The target is an XRE family transcriptional regulator: MLYANCAAILSETAVELSVQMLQEMEDRREAVAARLVRIREIHGLDKKTFAERAGMTPQTYGAFENATRDLSLEAAKKLRKTYGVTLEFMYFGKIEDLPHRIATQL

Starting antibody Fv, numbered sequentially along each chain: VH: EVTLKESGPALVKPTQTLTLTCTFSGFSLSTYGMAVGWIRQPPGKALEWLANILDTGNTVYNPSLKNRLTISKDTSKNQVVLTMTNMDPVDTATYYCARIITDIMTVWGQGTMVTVSS VL: DIQMTQSPSSLSASVGDRVTITCLASEDIYNDLAWYQQKPGKAPKLLIYAANRLQSGVPSRFSGSGSGTDYTLTISSLQPEDFATYYCQQSLSSPWTFGGGTKVEIK

The two are predicted to dock like this:
Amino acid sequence: MLYANCAAILSETAVELSVQMLQEMEDRREAVAARLVRIREIHGLDKKTFAERAGMTPQTYGAFENATRDLSLEAAKKLRKTYGVTLEFMYFGKIEDLPHRIATQL
Amino acid sequence: EVTLKESGPALVKPTQTLTLTCTFSGFSLSTYGMAVGWIRQPPGKALEWLANILDTGNTVYNPSLKNRLTISKDTSKNQVVLTMTNMDPVDTATYYCARIITDIMTVWGQGTMVTVSS
Amino acid sequence: DIQMTQSPSSLSASVGDRVTITCLASEDIYNDLAWYQQKPGKAPKLLIYAANRLQSGVPSRFSGSGSGTDYTLTISSLQPEDFATYYCQQSLSSPWTFGGGTKVEIK
């Protein structure tokens, strides 16, 4: 299933259903990628800017967002430090510890 | 079925402000991951991206035009509005709006031709 | 800005021909590339996204390939309805930019 299709759900439940889909996708590479895409969308940044602010090349970051490589712990730490997202959200979809600003925009 | 339709004036005089409305159906900008963008195409020339507005409310503008562009949304009306100030004959083009998912322009409106002349 | 250069700017081909269109980016765009088809007087239609993924409803004779800076759209057996102008577009970095287009004409 393409992650873009998940976002076409009814407007009043769309955020809640999208969060459920992110959580249900577990810790697979594709699920991690989808959660990274959402983090970037919340910040309103293009891929190049998002990667470079976190101290990564677009090549390195793009591999994670395109699900061609597993998100490395080093990269996850950089994203956590730069954007305030939790490791638990990126790897496992857990929203409980996300900063309120990020959690409310999922 | 997802559709978008552009509306606005067909003729604008130089220095005037252009206001275009994109009315869409089959999706909502309150839906997770949705965005709407504007693209223009001068007659016989290539496409030029103008601006996006995301479901989050974030806006992104083409830097070459950012001083002239404002994009906004009215989610309850399923509308996105583009305003472009100080129009010039070089801005004559067909203006399109498009639904964007994950940086992909998935569905385009039919376009509206805007001519800028005295 | 990332400049997108398409070649050729136009070509003439017969029904059944294999057609190849090239798109070069001024820097690596990491497969953040889409292909659009535009017929005269009509809006563009998405064909390929993420360099090589076929949009739903697009015939399988269309395919995309490439990586880095070099990308290709291929039509394996040209059909009468495929005579159009084709554009590539990158979405890695703002501003999003399009190639100059390739006009495919019937011979």

All structures here are predicted, and each effect reflects a computed assessment of the interface rather than a measurement.

The first design makes the light-chain mutation D to S at position 32. This CDR-L1 aspartate lies against target K47 and forms a salt bridge with it. The modelled interaction gets weaker, so the starting Fv remains the running best. The variant cannot be placed reliably, but a likely reason is that a small, neutral serine cannot balance the lysine's charge.

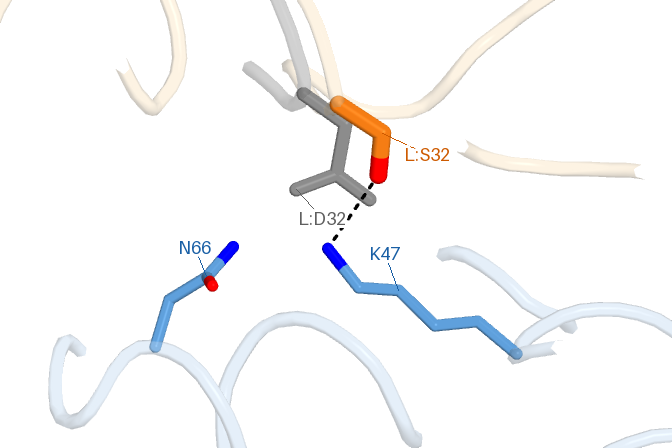
Light-chain D to S at position 32 near target K47 and N66, with the old side chain gray, the new one orange and target residues blue. Only one of the repeated predictions is pictured each time, with dashes for its possible hydrogen bonds; the description keeps to bonds found in a majority of the models.

Next, heavy-chain T to D at position 31 is paired with light-chain S to D at position 94. T31 has no consistent target contact, while the S94 backbone hydrogen-bonds to target D46. The pair comes out ahead in the prediction and becomes the running best. Heavy-chain D31 still has no regular partner. Light-chain D94 keeps the backbone bond and now packs against D46, while light-chain L92 stops packing against target K47. The added packing may outweigh having two acids close together, but neither mutation can be credited alone.

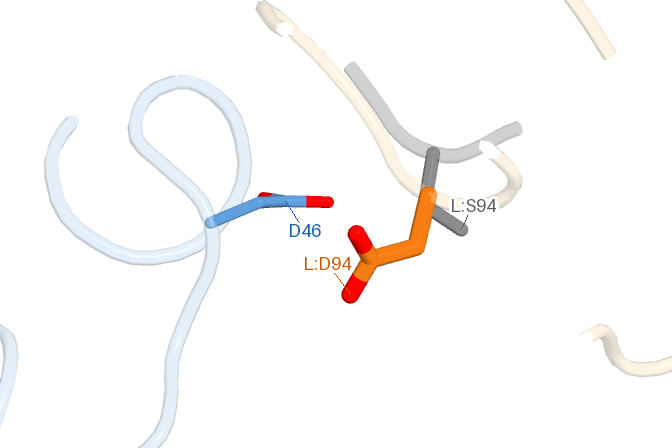
Light-chain S to D at position 94, beside target D46.

Two heavy-chain mutations follow in CDR-H2: L to Y at position 54 and N to F at position 58. L54 rests on target E41, and N58 touches target G44 and hydrogen-bonds to the backbone of E41 and I42. Predicted affinity is much lower, and both are dropped. No dependable binding geometry emerges. Two aromatic rings may be too bulky this close to the target backbone.

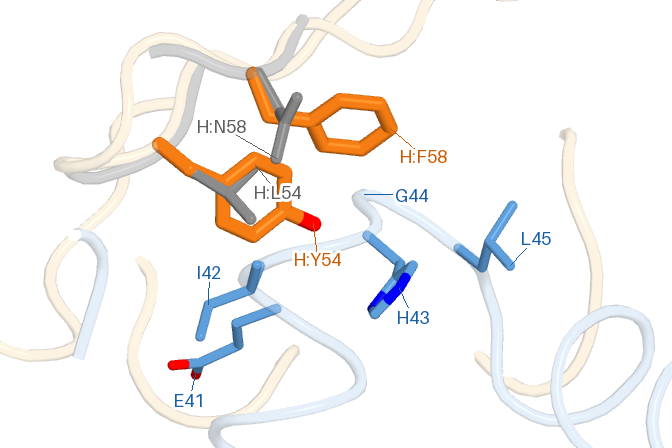
Heavy-chain L to Y at position 54 and N to F at position 58, overlaid on the earlier pose near target E41 through L45.

Another design combines heavy-chain R to V at position 99 with light-chain S to R at position 93. R99 only grazes target S11, and S93 sits against target K48. It scores far below the running best and is discarded. Its placement is uncertain, though repulsion between the new arginine and K48 is plausible. Losing R99 could also unsettle CDR-H3.

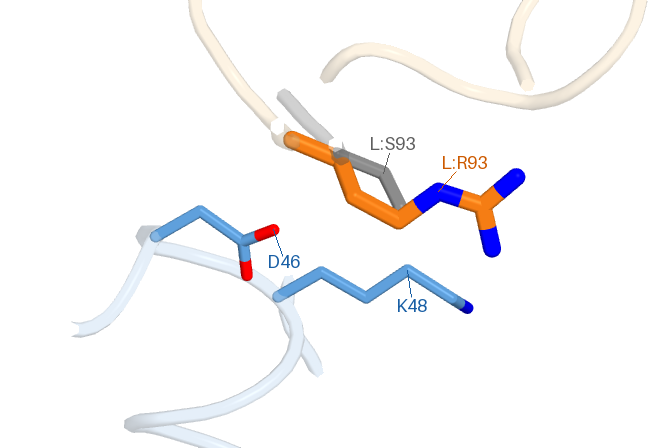
Light-chain S to R at position 93, with target D46 and K48.

Light-chain S to R at position 93 is then tried with heavy-chain Y to N at position 32. The serine contacts target K48, and the tyrosine nestles among target L17, L22, R38 and L106. The modelled interaction gets much weaker, so neither is kept. The model does not settle on a pose. Asparagine probably cannot cover that leucine-rich patch, although the arginine shared with the previous design could also be responsible.

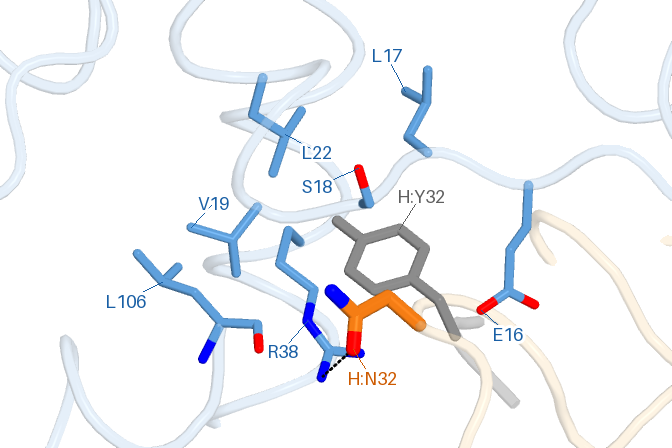
Heavy-chain Y to N at position 32, with target residues including L17, L22, R38 and L106.

In CDR-H3, heavy-chain I to V at position 101 comes with D to L at position 103. I101 touches target L10, while D103 forms a salt bridge with target R40 and lies near the acidic E65. This design comes out behind in the prediction and is set aside. V101 still reaches L10, and L103 leans on target K47. The missing salt bridge is the likelier cost.

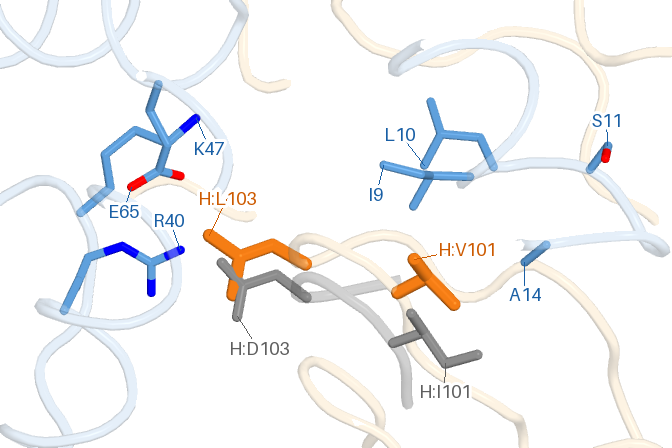
Heavy-chain I to V at position 101 and D to L at position 103, near target L10, R40, K47 and E65.

Heavy-chain I to V at position 101 also appears alongside heavy-chain N to Q at position 58. I101 contacts target L10, and N58 touches target G44 and bonds to the E41 and I42 backbone. Predicted affinity is lower, leaving the running best in place. Q58 retains only the bond to I42, and V101 has no stable contact. Either the longer amide or the shorter hydrophobic side chain could be the poorer fit.

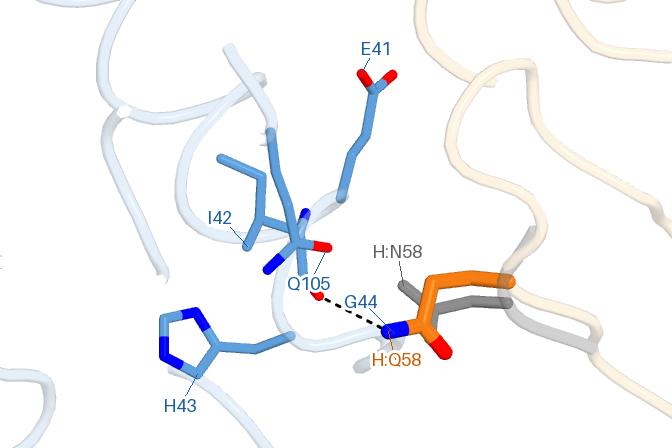
Heavy-chain N to Q at position 58, near target E41, I42 and G44.

A single heavy-chain mutation, D to Y at position 103, replaces the salt-bridge partner of target R40. It falls far behind in the prediction and is not retained. There is no trustworthy pose to inspect, but tyrosine removes the charge and adds bulk, and both may hurt.

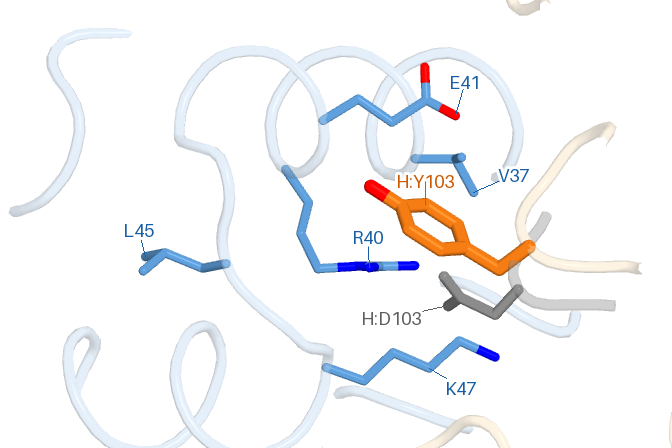
Heavy-chain D to Y at position 103, near target R40, E41 and K47.

Heavy-chain N to I at position 58 is next combined with light-chain Q to E at position 55. N58 bonds to the backbone of target E41 and I42 and touches G44, while Q55 has no persistent contact. The modelled interaction gets stronger, and both mutations join the running best. I58 packs against target I42, suggesting that hydrophobic contact can replace those hydrogen bonds. E55 sits near target E12, a like-charge pairing that offers no obvious benefit, but the two contributions are not separated.

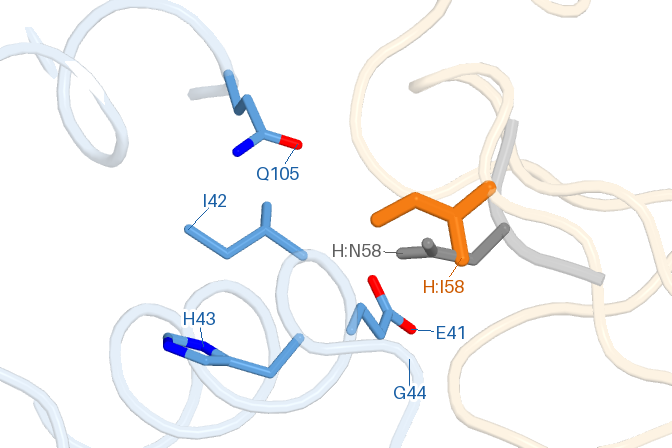
Heavy-chain N to I at position 58, near target E41, I42 and G44.

Light-chain N to D at position 52 alters a CDR-L2 residue that makes no sustained contact with the target. Predicted affinity is essentially unchanged, and the running best keeps N52. The aspartate finds no partner either, which probably explains why its charge matters little.

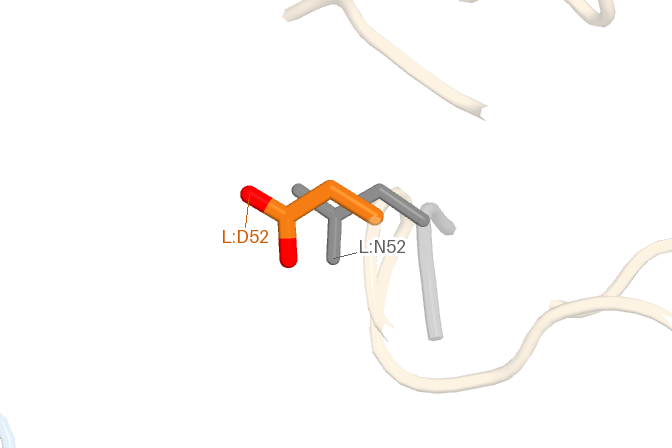
Light-chain N to D at position 52, with no target residue close enough to draw.

Heavy-chain D to N at position 103 swaps the acid paired with target R40 for an amide of similar size. The design scores far below the running best, so D103 stays. N103 merely brushes target R40 and K47, and a new hydrogen bond from light-chain S93 to target D46 does not compensate. Together with the leucine and tyrosine variants, this points to negative charge as the requirement here.

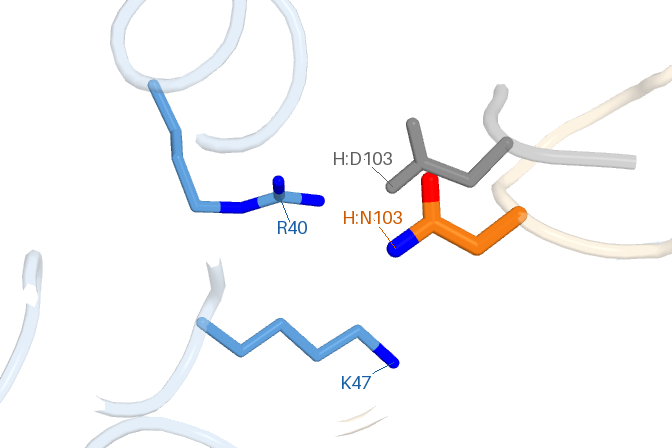
Heavy-chain D to N at position 103, with target R40 and K47.

The next mutation is heavy-chain I to Y at position 101, where isoleucine now makes only glancing contact with target A14. The modelled interaction gets weaker, and isoleucine is retained. Y101 does pack against target L10, so the contacts alone do not explain the loss.

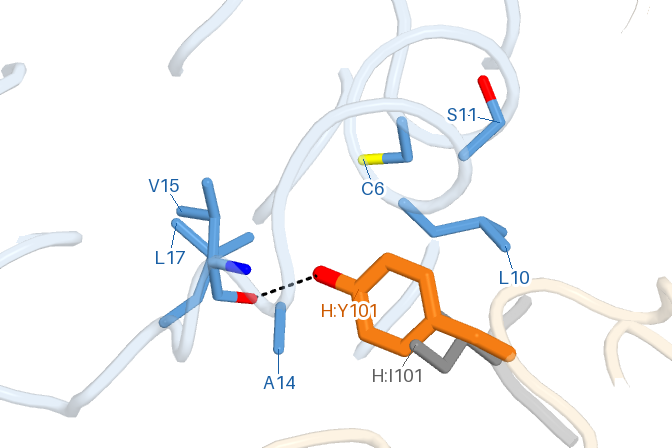
Heavy-chain I to Y at position 101, near target C6, L10 and A14.

Light-chain D to H at position 94 changes the acid that lies against target D46 and hydrogen-bonds to it through the backbone. Predicted affinity is higher, making this the running best. H94 preserves both the bond and the packing. Elsewhere, light-chain R53 gains contact with target M1, and light-chain E55 hydrogen-bonds to target Y3. Histidine plausibly supplies the packing that serine lacks without the repulsion that aspartate brings.

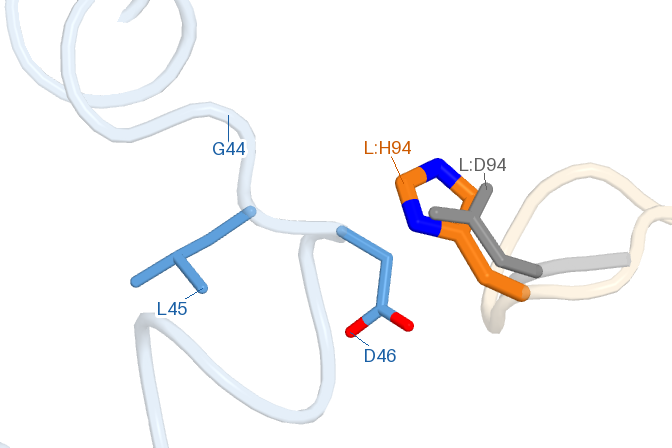
Light-chain D to H at position 94, with target G44, L45 and D46.

Heavy-chain T to D at position 56 is paired with light-chain S to F at position 93. T56 lightly touches target R38, I42 and Q105, and S93 rests against target K48. The pair comes out far behind in the prediction and is dropped. Its binding mode is unresolved. Phenylalanine may crowd the site, as arginine might, but position 93 is never changed alone.

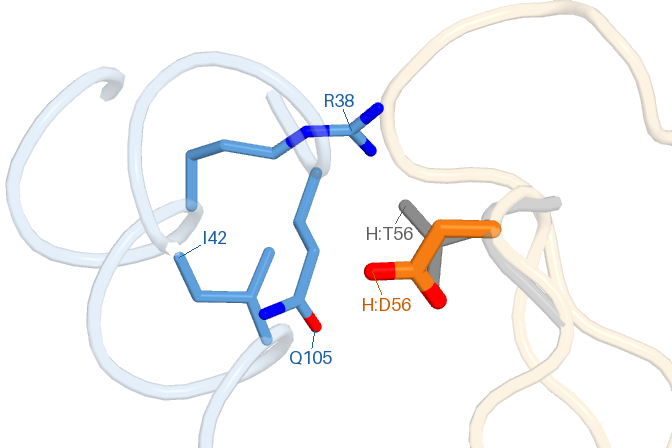
Heavy-chain T to D at position 56, overlaid on the earlier pose near target R38, I42 and Q105.

Light-chain L to Y at position 92 replaces a leucine that packs against target K48 and makes backbone-to-backbone hydrogen bonds with K47 and K48. Predicted affinity is much lower, so L92 remains. Y92 touches target K47, K48 and P58 but loses the backbone bond to K48. Accommodating the ring may pull the two backbones out of alignment.

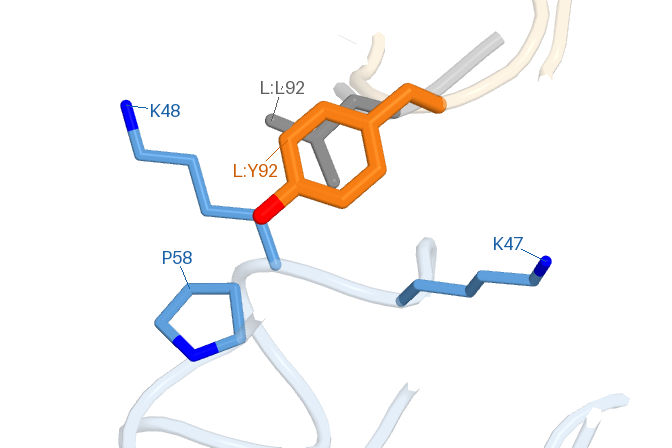
Light-chain L to Y at position 92, with target K47, K48 and P58.

Heavy-chain D to Y at position 31 changes a residue that by now rests on target V15. The design scores about level with the running best and is not adopted. Y31 only skims target A14, suggesting a tolerant position at the edge of the interface.

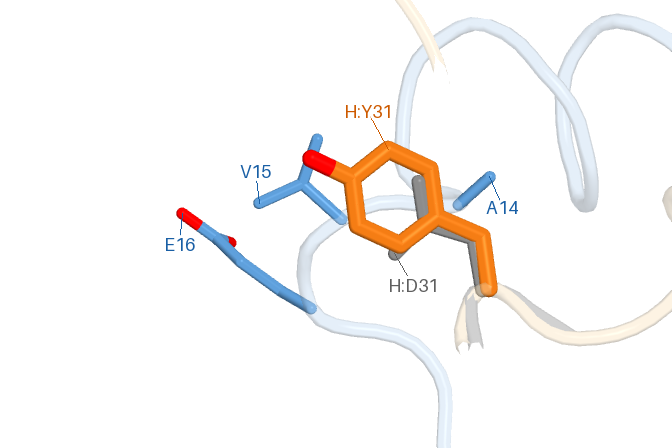
Heavy-chain D to Y at position 31, with target A14, V15 and E16.

Heavy-chain M to N at position 34 replaces a methionine in faint contact with target L10. The modelled interaction holds about steady, and the running best keeps M34. N34 makes no regular contact, so the original touch probably contributes little.

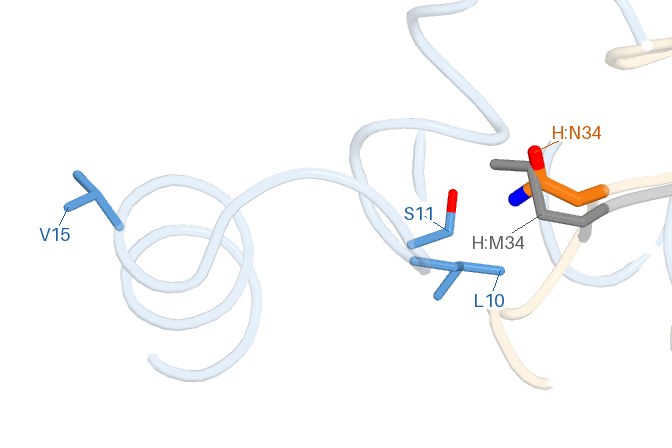
Heavy-chain M to N at position 34, with target L10, S11 and V15.

The overall best design carries heavy-chain D31 and I58 with light-chain E55 and H94, and its predicted affinity is much higher than that of the starting Fv. Its interface is modelled with confidence.

Final sequence: VH: EVTLKESGPALVKPTQTLTLTCTFSGFSLSDYGMAVGWIRQPPGKALEWLANILDTGITVYNPSLKNRLTISKDTSKNQVVLTMTNMDPVDTATYYCARIITDIMTVWGQGTMVTVSS VL: DIQMTQSPSSLSASVGDRVTITCLASEDIYNDLAWYQQKPGKAPKLLIYAANRLESGVPSRFSGSGSGTDYTLTISSLQPEDFATYYCQQSLSHPWTFGGGTKVEIK

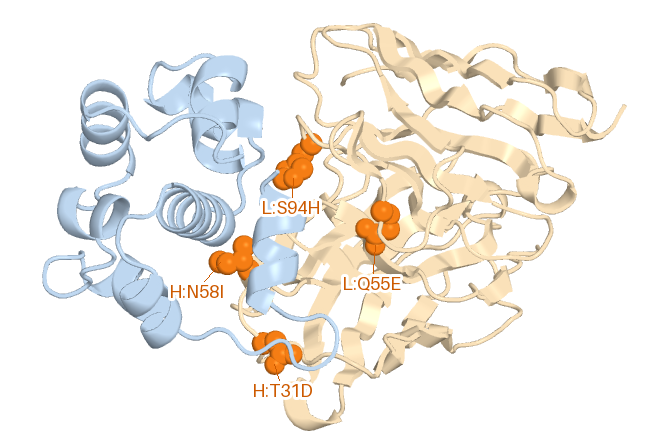
The whole final complex, with the target pale blue, the binder pale orange and side chains that differ from the start as orange spheres.

Against this target, the predictions favor acids facing its basic residues. The clearest cases are heavy-chain D103 with target R40 and light-chain D32 with target K47. Salt bridges from heavy-chain D55 to target R38 and light-chain E27 to target K48 fit the pattern but are untested. Along target D46 to K48, the preferred light-chain residues are L92 with its backbone bonds intact, probably a small residue at 93, and histidine at 94.

On the heavy chain, the predictions lean toward aliphatic side chains at 54, 58 and 101 and an aromatic Y32 against target L17, L22 and R38, though much of that evidence comes from paired mutations. In the final model, CDR-H3 and the light-chain CDR-L2 region also cover target M1, Y3 and C6. Heavy-chain 31 and 34 and light-chain 52 tolerate the substitutions tried. The changes to avoid are neutralizing the salt-bridging acids and putting larger aromatic rings at light-chain 92 or heavy-chain 101, or probably in CDR-H2, since extra contact alone does not mean higher predicted affinity.